Designing a helical minibinder against a DUF222 domain-containing protein

The site on this protein from Kutzneria sp. CA-103260 poses a mixed chemical problem: a largely helical surface rich in leucine and alanine lies beside both arginines and acidic residues. A binder has to cover the nonpolar part while accommodating charges of either sign.

Target sequence: MEPSGAIVDLLLGANVATLTEEQKLTALVLVHRAIASLHHVRLSLLHEVEDTAEIAMAIHEPEQSMVHQKHRSAMLDRLPRMAELLRRGEIDLRRMETVDDRVVHLAKPELVTQVENALVDLAPSLTRTQLARRTTKAVAEADPLGYDQRRLKAQCR

Starting binder: SSFVEQARRTFRRLLRLARERGNPKAQRAAESGLRFLDAAIAQGYSESRIREQGDFMISMAEQMLS

Backbone model:
Amino acid sequence: MEPSGAIVDLLLGANVATLTEEQKLTALVLVHRAIASLHHVRLSLLHEVEDTAEIAMAIHEPEQSMVHQKHRSAMLDRLPRMAELLRRGEIDLRRMETVDDRVVHLAKPELVTQVENALVDLAPSLTRTQLARRTTKAVAEADPLGYDQRRLKAQCR
Amino acid sequence: SSFVEQARRTFRRLLRLARERGNPKAQRAAESGLRFLDAAIAQGYSESRIREQGDFMISMAEQMLS
Repeated sequence: MEPSGAIVDLLLGANVATLTEEQKLTALVLVHRAIASLHHVRLSLLHEVEDTAEIAMAIHEPEQSMVHQKHRSAMLDRLPRMAELLRRGEIDLRRMETVDDRVVHLAKPELVTQVENALVDLAPSLTRTQLARRTTKAVAEADPLGYDQRRLKAQCR
Repeated sequence: SSFVEQARRTFRRLLRLARERGNPKAQRAAESGLRFLDAAIAQGYSESRIREQGDFMISMAEQMLS
């Protein structure tokens, strides 16, 4: 059992209205981590499942939403060190997606790895906005020719 | 670690009390605490992560028994 998830059974059995303010804040942090771990499980399952239409019917989601999320699940392979942080609840889904959004265009997997290695130790302590900025900087450093080409294209349009 | 040993003893005590008093919610909370400690150690979680969640789970189990 993933340790972050143990809090779910506990809190579902509790009356959250009776918690002190300090307990509520702690509970929210622990729930946030548990949700991150469950997102890792969900993405891992979507990565392995082939029939998106059947799943979409079972959970009452549009099939296109399931297809999109299955495509998103590939980030677990692109960013394996970030995926481990997500599994342990040390970053959330939105922060991991923020990094993945900024590396999917890189043609060489070693550049993605270079960006990930520059970020992984800091990511748990950064907000989504801070992580986005750090990721953009790391991408520019890893792929300066691609950065210059995108900048030149933007100027010509 | 000394926190983990103390927390395990605490959850075992709370589990015994929950069984004695016929309190199934407190029983599940104490059992979840014991499973959390074992899983967190096995996966190499830091002492600060284990303490943060473990102390909270202990307080919740104690509150269920009060």

Every structure here is predicted, and every verdict on binding is computed from those models rather than measured. Each mutant is made from, and compared with, the reference, meaning the best design so far. Substitutions are always in the binder, and target residues are identified as such.

1. K25A leaves predicted binding about the same. The lysine, in helix 2, only grazes target G13, and alanine makes no lasting contact, so this side chain appears to contribute little. The starting design remains the reference.

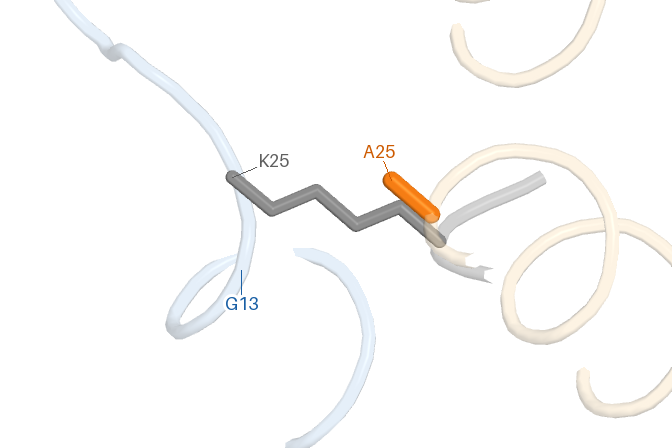
K25A near target G13, with the old side chain in gray, the new one in orange and target residues in blue. These views use one predicted model apiece and draw its polar contacts as dashes; some don't hold up in repeat predictions, and the text doesn't count them.

2. Q43E is predicted to improve binding. The glutamine in helix 2 rests against target P3 and hydrogen-bonds to target R87. Glutamate keeps the P3 contact and a backbone hydrogen bond to target R88, and forms salt bridges with both arginines. That pairing probably outweighs the nearby like charge of target E2. This mutant becomes the reference.

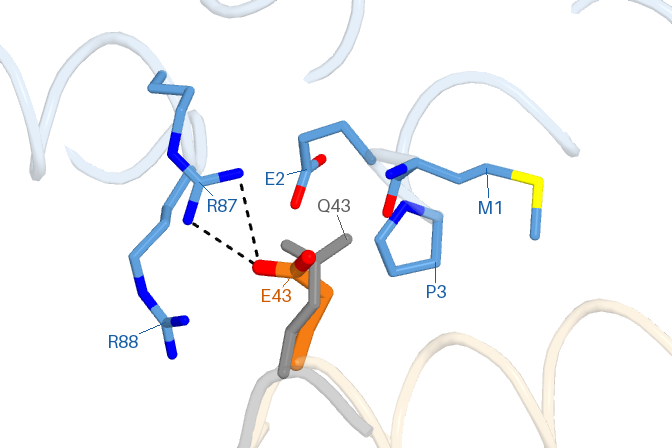
Q43E with target M1, E2, P3, R87 and R88.

3. A29D makes no appreciable difference to predicted affinity. In helix 2, aspartate lies against target L10, which alanine hardly reaches. A carboxylate is a poor partner for leucine, which may be why the closer contact earns nothing. A29 stays.

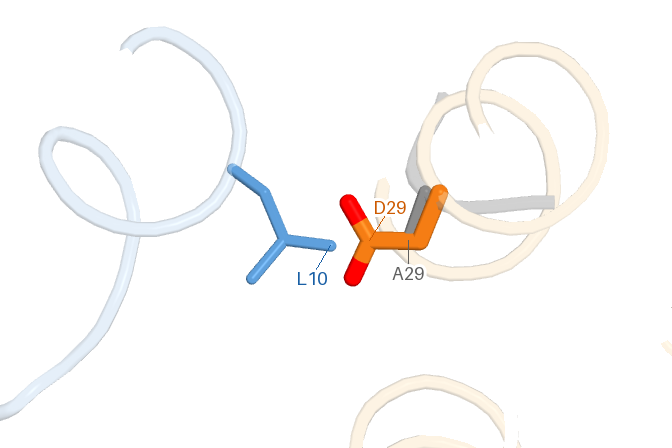
A29D beside target L10.

4. Y45F + F56W gives a predicted loss. In the loop before helix 3, removing the tyrosine hydroxyl costs hydrogen bonds to target E2 and the backbone of target S4, although phenylalanine touches target P3 and R88. In helix 3, tryptophan covers the same target patch as F56 (I7, L10, L11, Q23, T26, A27 and L30) and adds a hydrogen bond to the Q23 backbone. Either the missing hydroxyl or the bulkier ring could be responsible, and neither is kept.

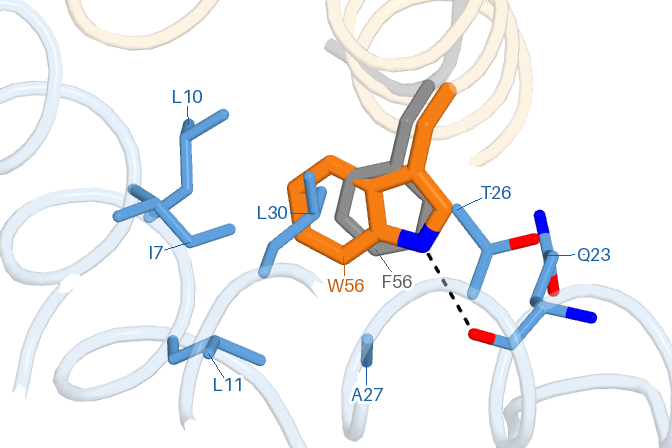
F56W among target I7, L10, L11, Q23, T26, A27 and L30.

5. A29E + E43Y + F56L is predicted to bind worse. The complex cannot be modelled reliably, so the new contacts are unknown. The mutant removes the acid that pairs with target R87 and R88, shrinks the ring covering the nonpolar patch, and adds charge near target L10. Any of these might hurt, and the reference stands.

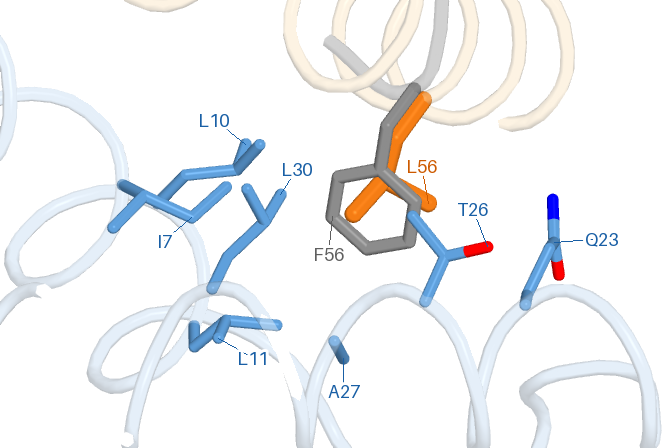
F56L with target I7, L10, L11, Q23, T26, A27 and L30.

6. E43D is predicted to be roughly neutral. Aspartate preserves the salt bridges to target R87 and R88 and the contact with target P3, while coming near target E84 as well as E2. Charge seems to matter more than side-chain length here. E43 is retained.

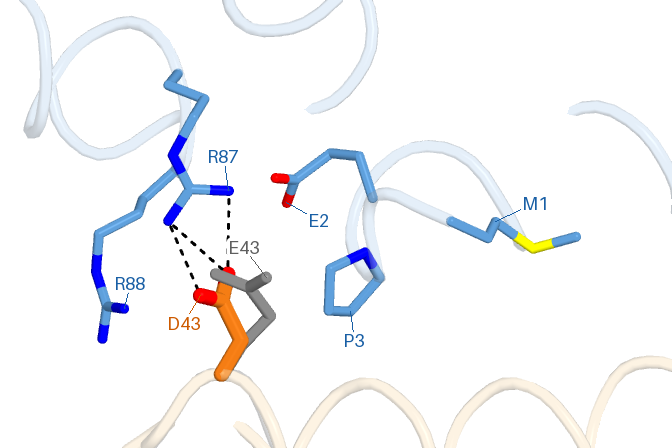
E43D with target M1, E2, P3, R87 and R88.

7. A39V + R49A + E52D is expected to reduce affinity. In the reference, A39 in helix 2 sits against target P3. In helix 3, R49 bonds to target E90 and the backbone of target R88, and E52 pairs with target R33. The mutant has no dependable binding geometry, so crowding at P3 and weakened polar links are only possible explanations. It is set aside.

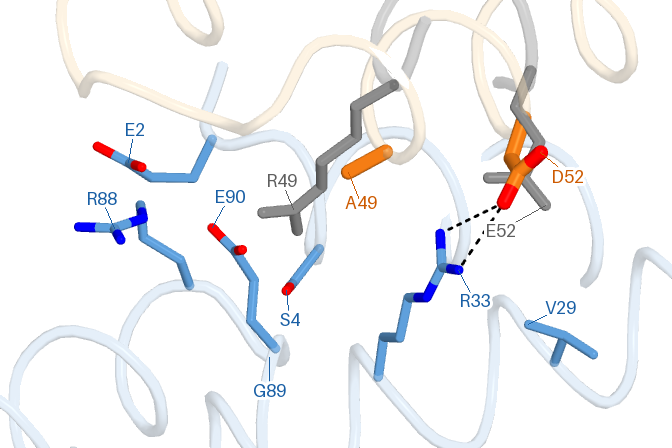
R49A and E52D near target R33, R88 and E90.

8. With F36Y, predicted binding is essentially unchanged. This helix 2 ring keeps its contact with target P3 and now reaches target I7. Elsewhere, binder R35 gains a salt bridge to target D9, but binder E52 loses its bridge to target R33, so the changes may cancel. F36 stays.

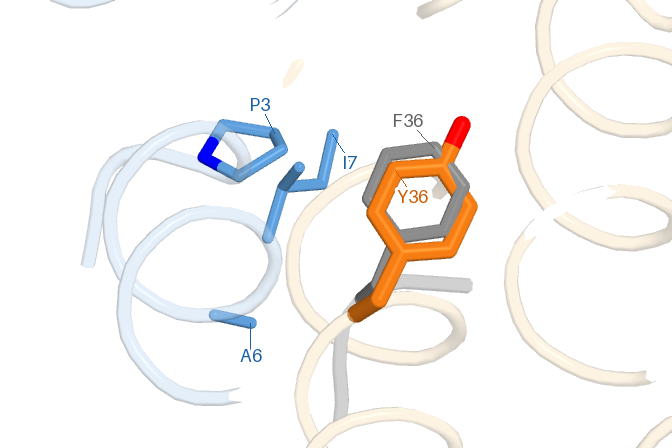
F36Y beside target P3, A6 and I7.

9. F36L + F56I + M57L brings a large predicted loss, and its placement on the target is uncertain. The original side chains cover target P3, the patch around target L30, and target L10, respectively. All the replacements are hydrophobic, which suggests that nonpolar character is insufficient without suitable size and shape. The reference is unchanged.

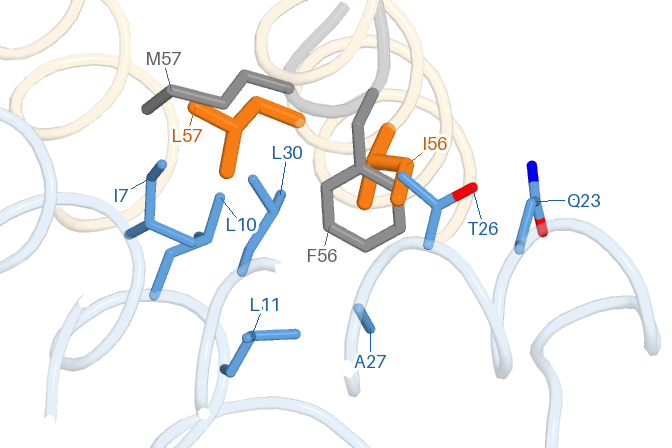
F56I and M57L with target I7, L10, L11, Q23, T26, A27 and L30.

10. Y45I + Q53F + M57L is predicted to impair binding severely. No trustworthy complex emerges. The substitutions remove the hydrogen-bonding groups of Y45 and of Q53, a helix 3 residue that touches target L30 and bonds to the backbone of target P3. M57L recurs from the previous mutant, but its own effect cannot be separated. None is carried forward.

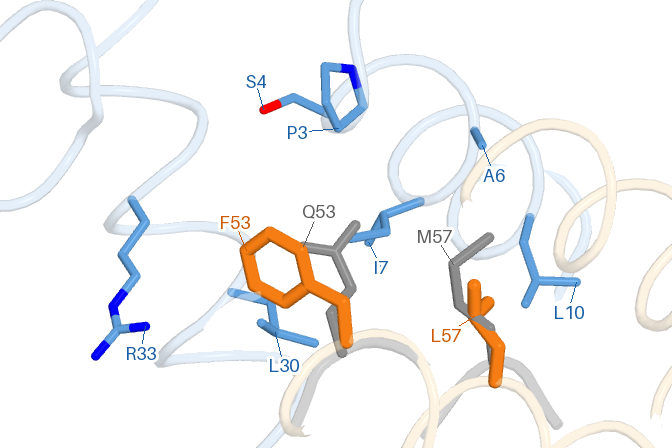
Q53F and M57L near target P3, I7, L10, L30 and R33.

11. R49N yields a predicted loss. Arginine forms a salt bridge with target E90 and a hydrogen bond to the backbone of target R88, despite lying near the positive charges of target R33 and R88. The shorter, neutral asparagine makes no persistent contact, and binder Y45 and E52 also lose polar links. Relieving repulsion without supplying a new partner appears insufficient, so R49 stays.

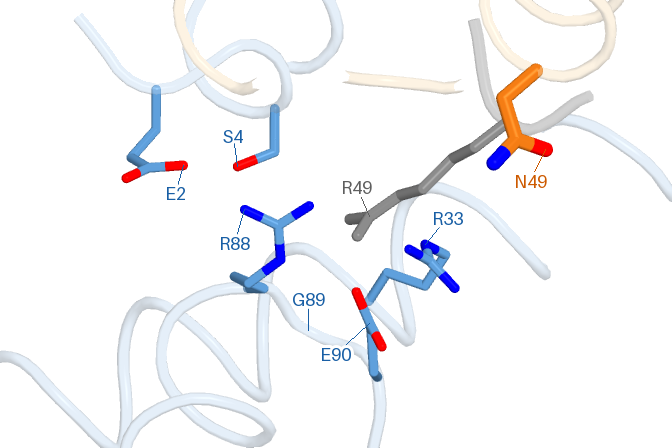
R49N near target R33, R88 and E90.

12. Q53R + F56L is predicted to bind much worse, with no reliable arrangement of the complex. Arginine would put positive charge near target R33, while leucine offers less surface than phenylalanine to the patch around target L30. Both are plausible costs, and the mutant is dropped.

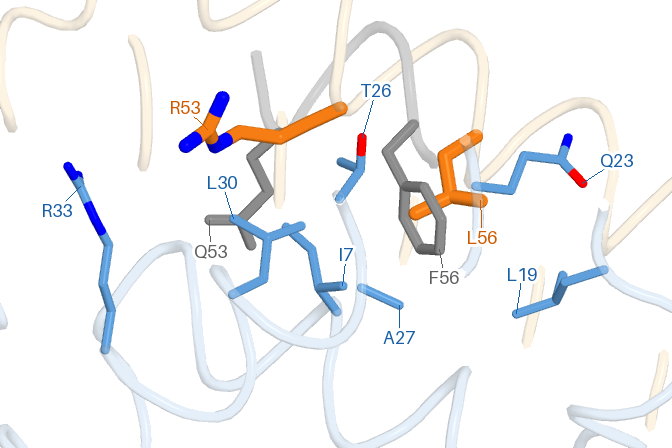
Q53R and F56L with target I7, Q23, T26, A27, L30 and R33.

13. R49E + D55N is expected to enhance affinity. Glutamate gives up the arginine's bonds to target E90 and R88, but replaces repulsion from target R33 with a salt bridge, which asparagine at position 49 does not offer. Position 55, in helix 3, has no stable target contact before or after. The new bridge is a likely contributor, though D55N could act through overall charge or helix stability. Both substitutions enter the reference.

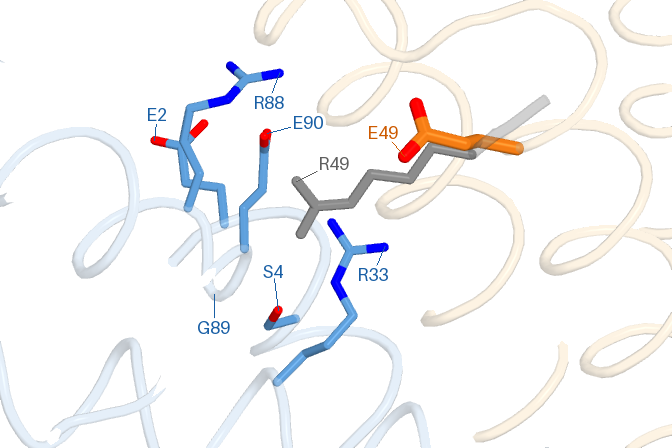
R49E near target R33, R88 and E90.

14. S32A + E49R + Q53E gives a predicted gain. In helix 2, alanine trades the serine's hydrogen bond to target D9 for light contact with target A6, D9 and L10. The restored R49 again bonds to the backbone of target R88. E53 keeps the glutamine's contacts with target I7 and L30 and adds a salt bridge to target R33, which binder E52 also engages again. Moving the acid from 49 to 53 may satisfy R33 while freeing position 49 for arginine, although no substitution is tested alone. This is the new reference.

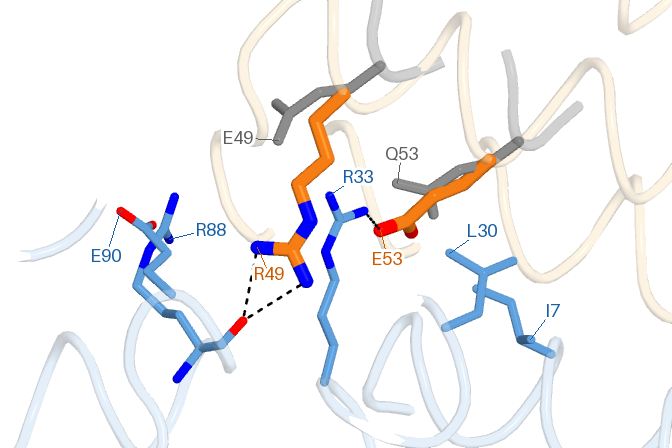
Q53E and E49R with target I7, L30, R33, R88 and E90.

15. For A39V + R49Q + E52A, the predicted loss is large, and the binder cannot be placed with confidence. The mutant removes the E52 carboxylate that pairs with target R33, replaces the arginine that reaches target R88, and adds bulk beside target P3. Mutant 7 alters the same positions, so their effects remain entangled. The reference holds.

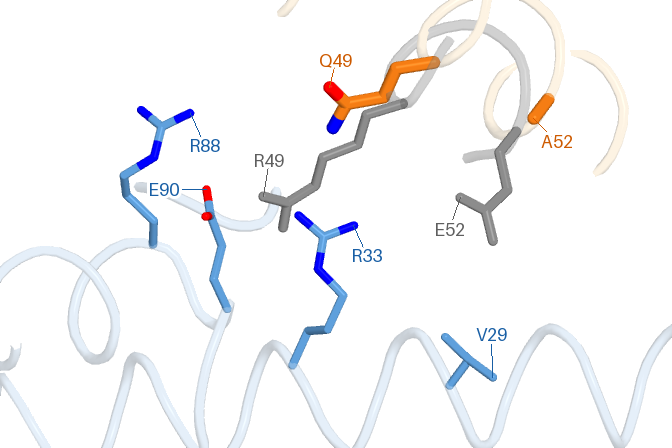
R49Q and E52A with target V29, R33, R88 and E90.

16. A29T + A32I + G44W is expected to reduce affinity sharply. Threonine still touches target L10, isoleucine presses more fully against target A6, D9 and L10, and tryptophan keeps the loop's backbone hydrogen bond to target R88. Yet binder F36 and E53 lose target I7, and binder M64 loses target A14. Added bulk may shift the helices, or the loop may need glycine's flexibility. None of these is adopted.

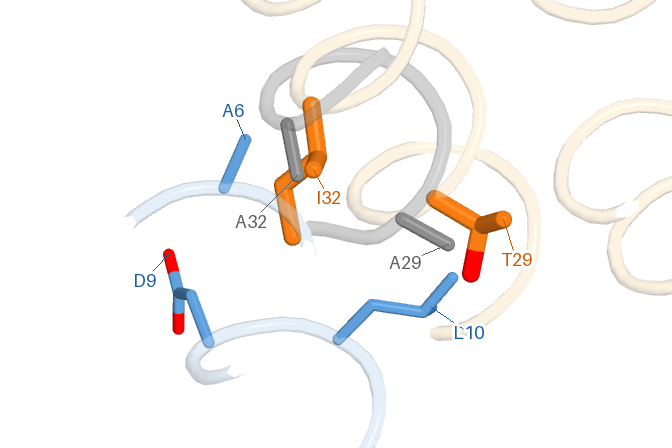
A32I and A29T beside target A6, D9 and L10.

17. M60I is predicted to bind better. Methionine in helix 3 contacts target L10 and L19, whereas isoleucine contacts L10 and target Q23. The compact, branched side chain may fit more snugly, but the contacts alone do not explain the gain. The substitution is kept.

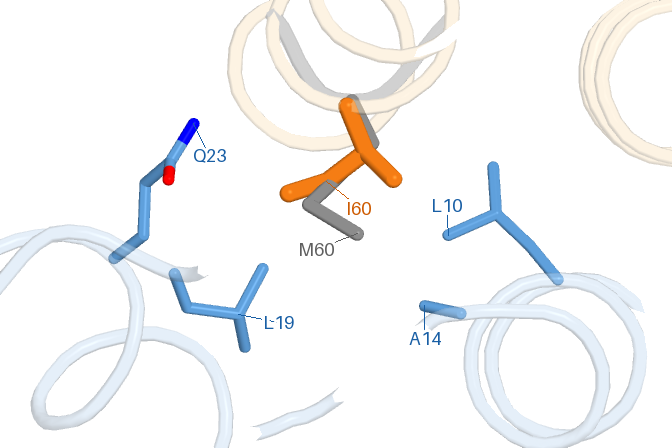
M60I with target L10, A14, L19 and Q23.

Mutant 17 is the best design overall, carrying S32A + Q43E + Q53E + D55N + M60I. Its interface is modelled with confidence, and it is predicted to bind far better than the starting design.

Final binder: SSFVEQARRTFRRLLRLARERGNPKAQRAAEAGLRFLDAAIAEGYSESRIREEGNFMISIAEQMLS

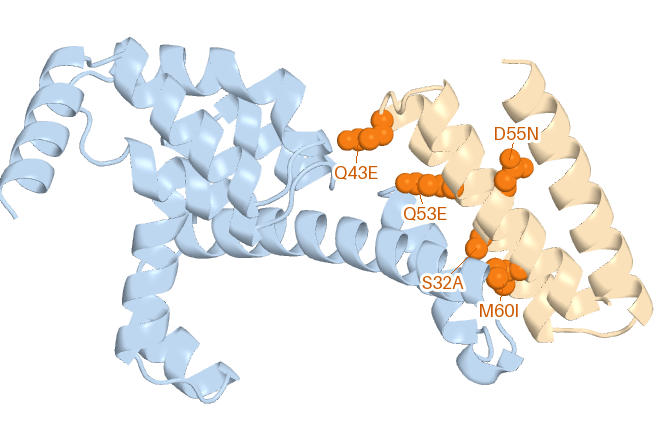
The whole final complex, with the target in pale blue, the binder in pale orange and the side chains that differ from the start as orange spheres.

The predictions favor a nonpolar core bordered by acids that meet the target's arginines. Binder F56, M57 and I60 cover the target surface around L10, Q23 and L30, while F36, A39, A40 and Y45 gather around target P3. Position 36 accepts phenylalanine or tyrosine, and isoleucine is preferred to methionine at 60. Position 43 favors an acid of either length facing target R87 and R88. Target R33 is best served, among the arrangements tried, by glutamates at 52 and 53, with R49 reaching target E90 and the R88 backbone.

The models argue against leaving position 49 without a partner, as asparagine does. They also disfavor replacing F56, M57 or Y45, removing the acids near the target's arginines, placing arginine at 53, and adding bulk at 32, 39 or 44, though these cautions come from combined substitutions and cannot be assigned to single residues.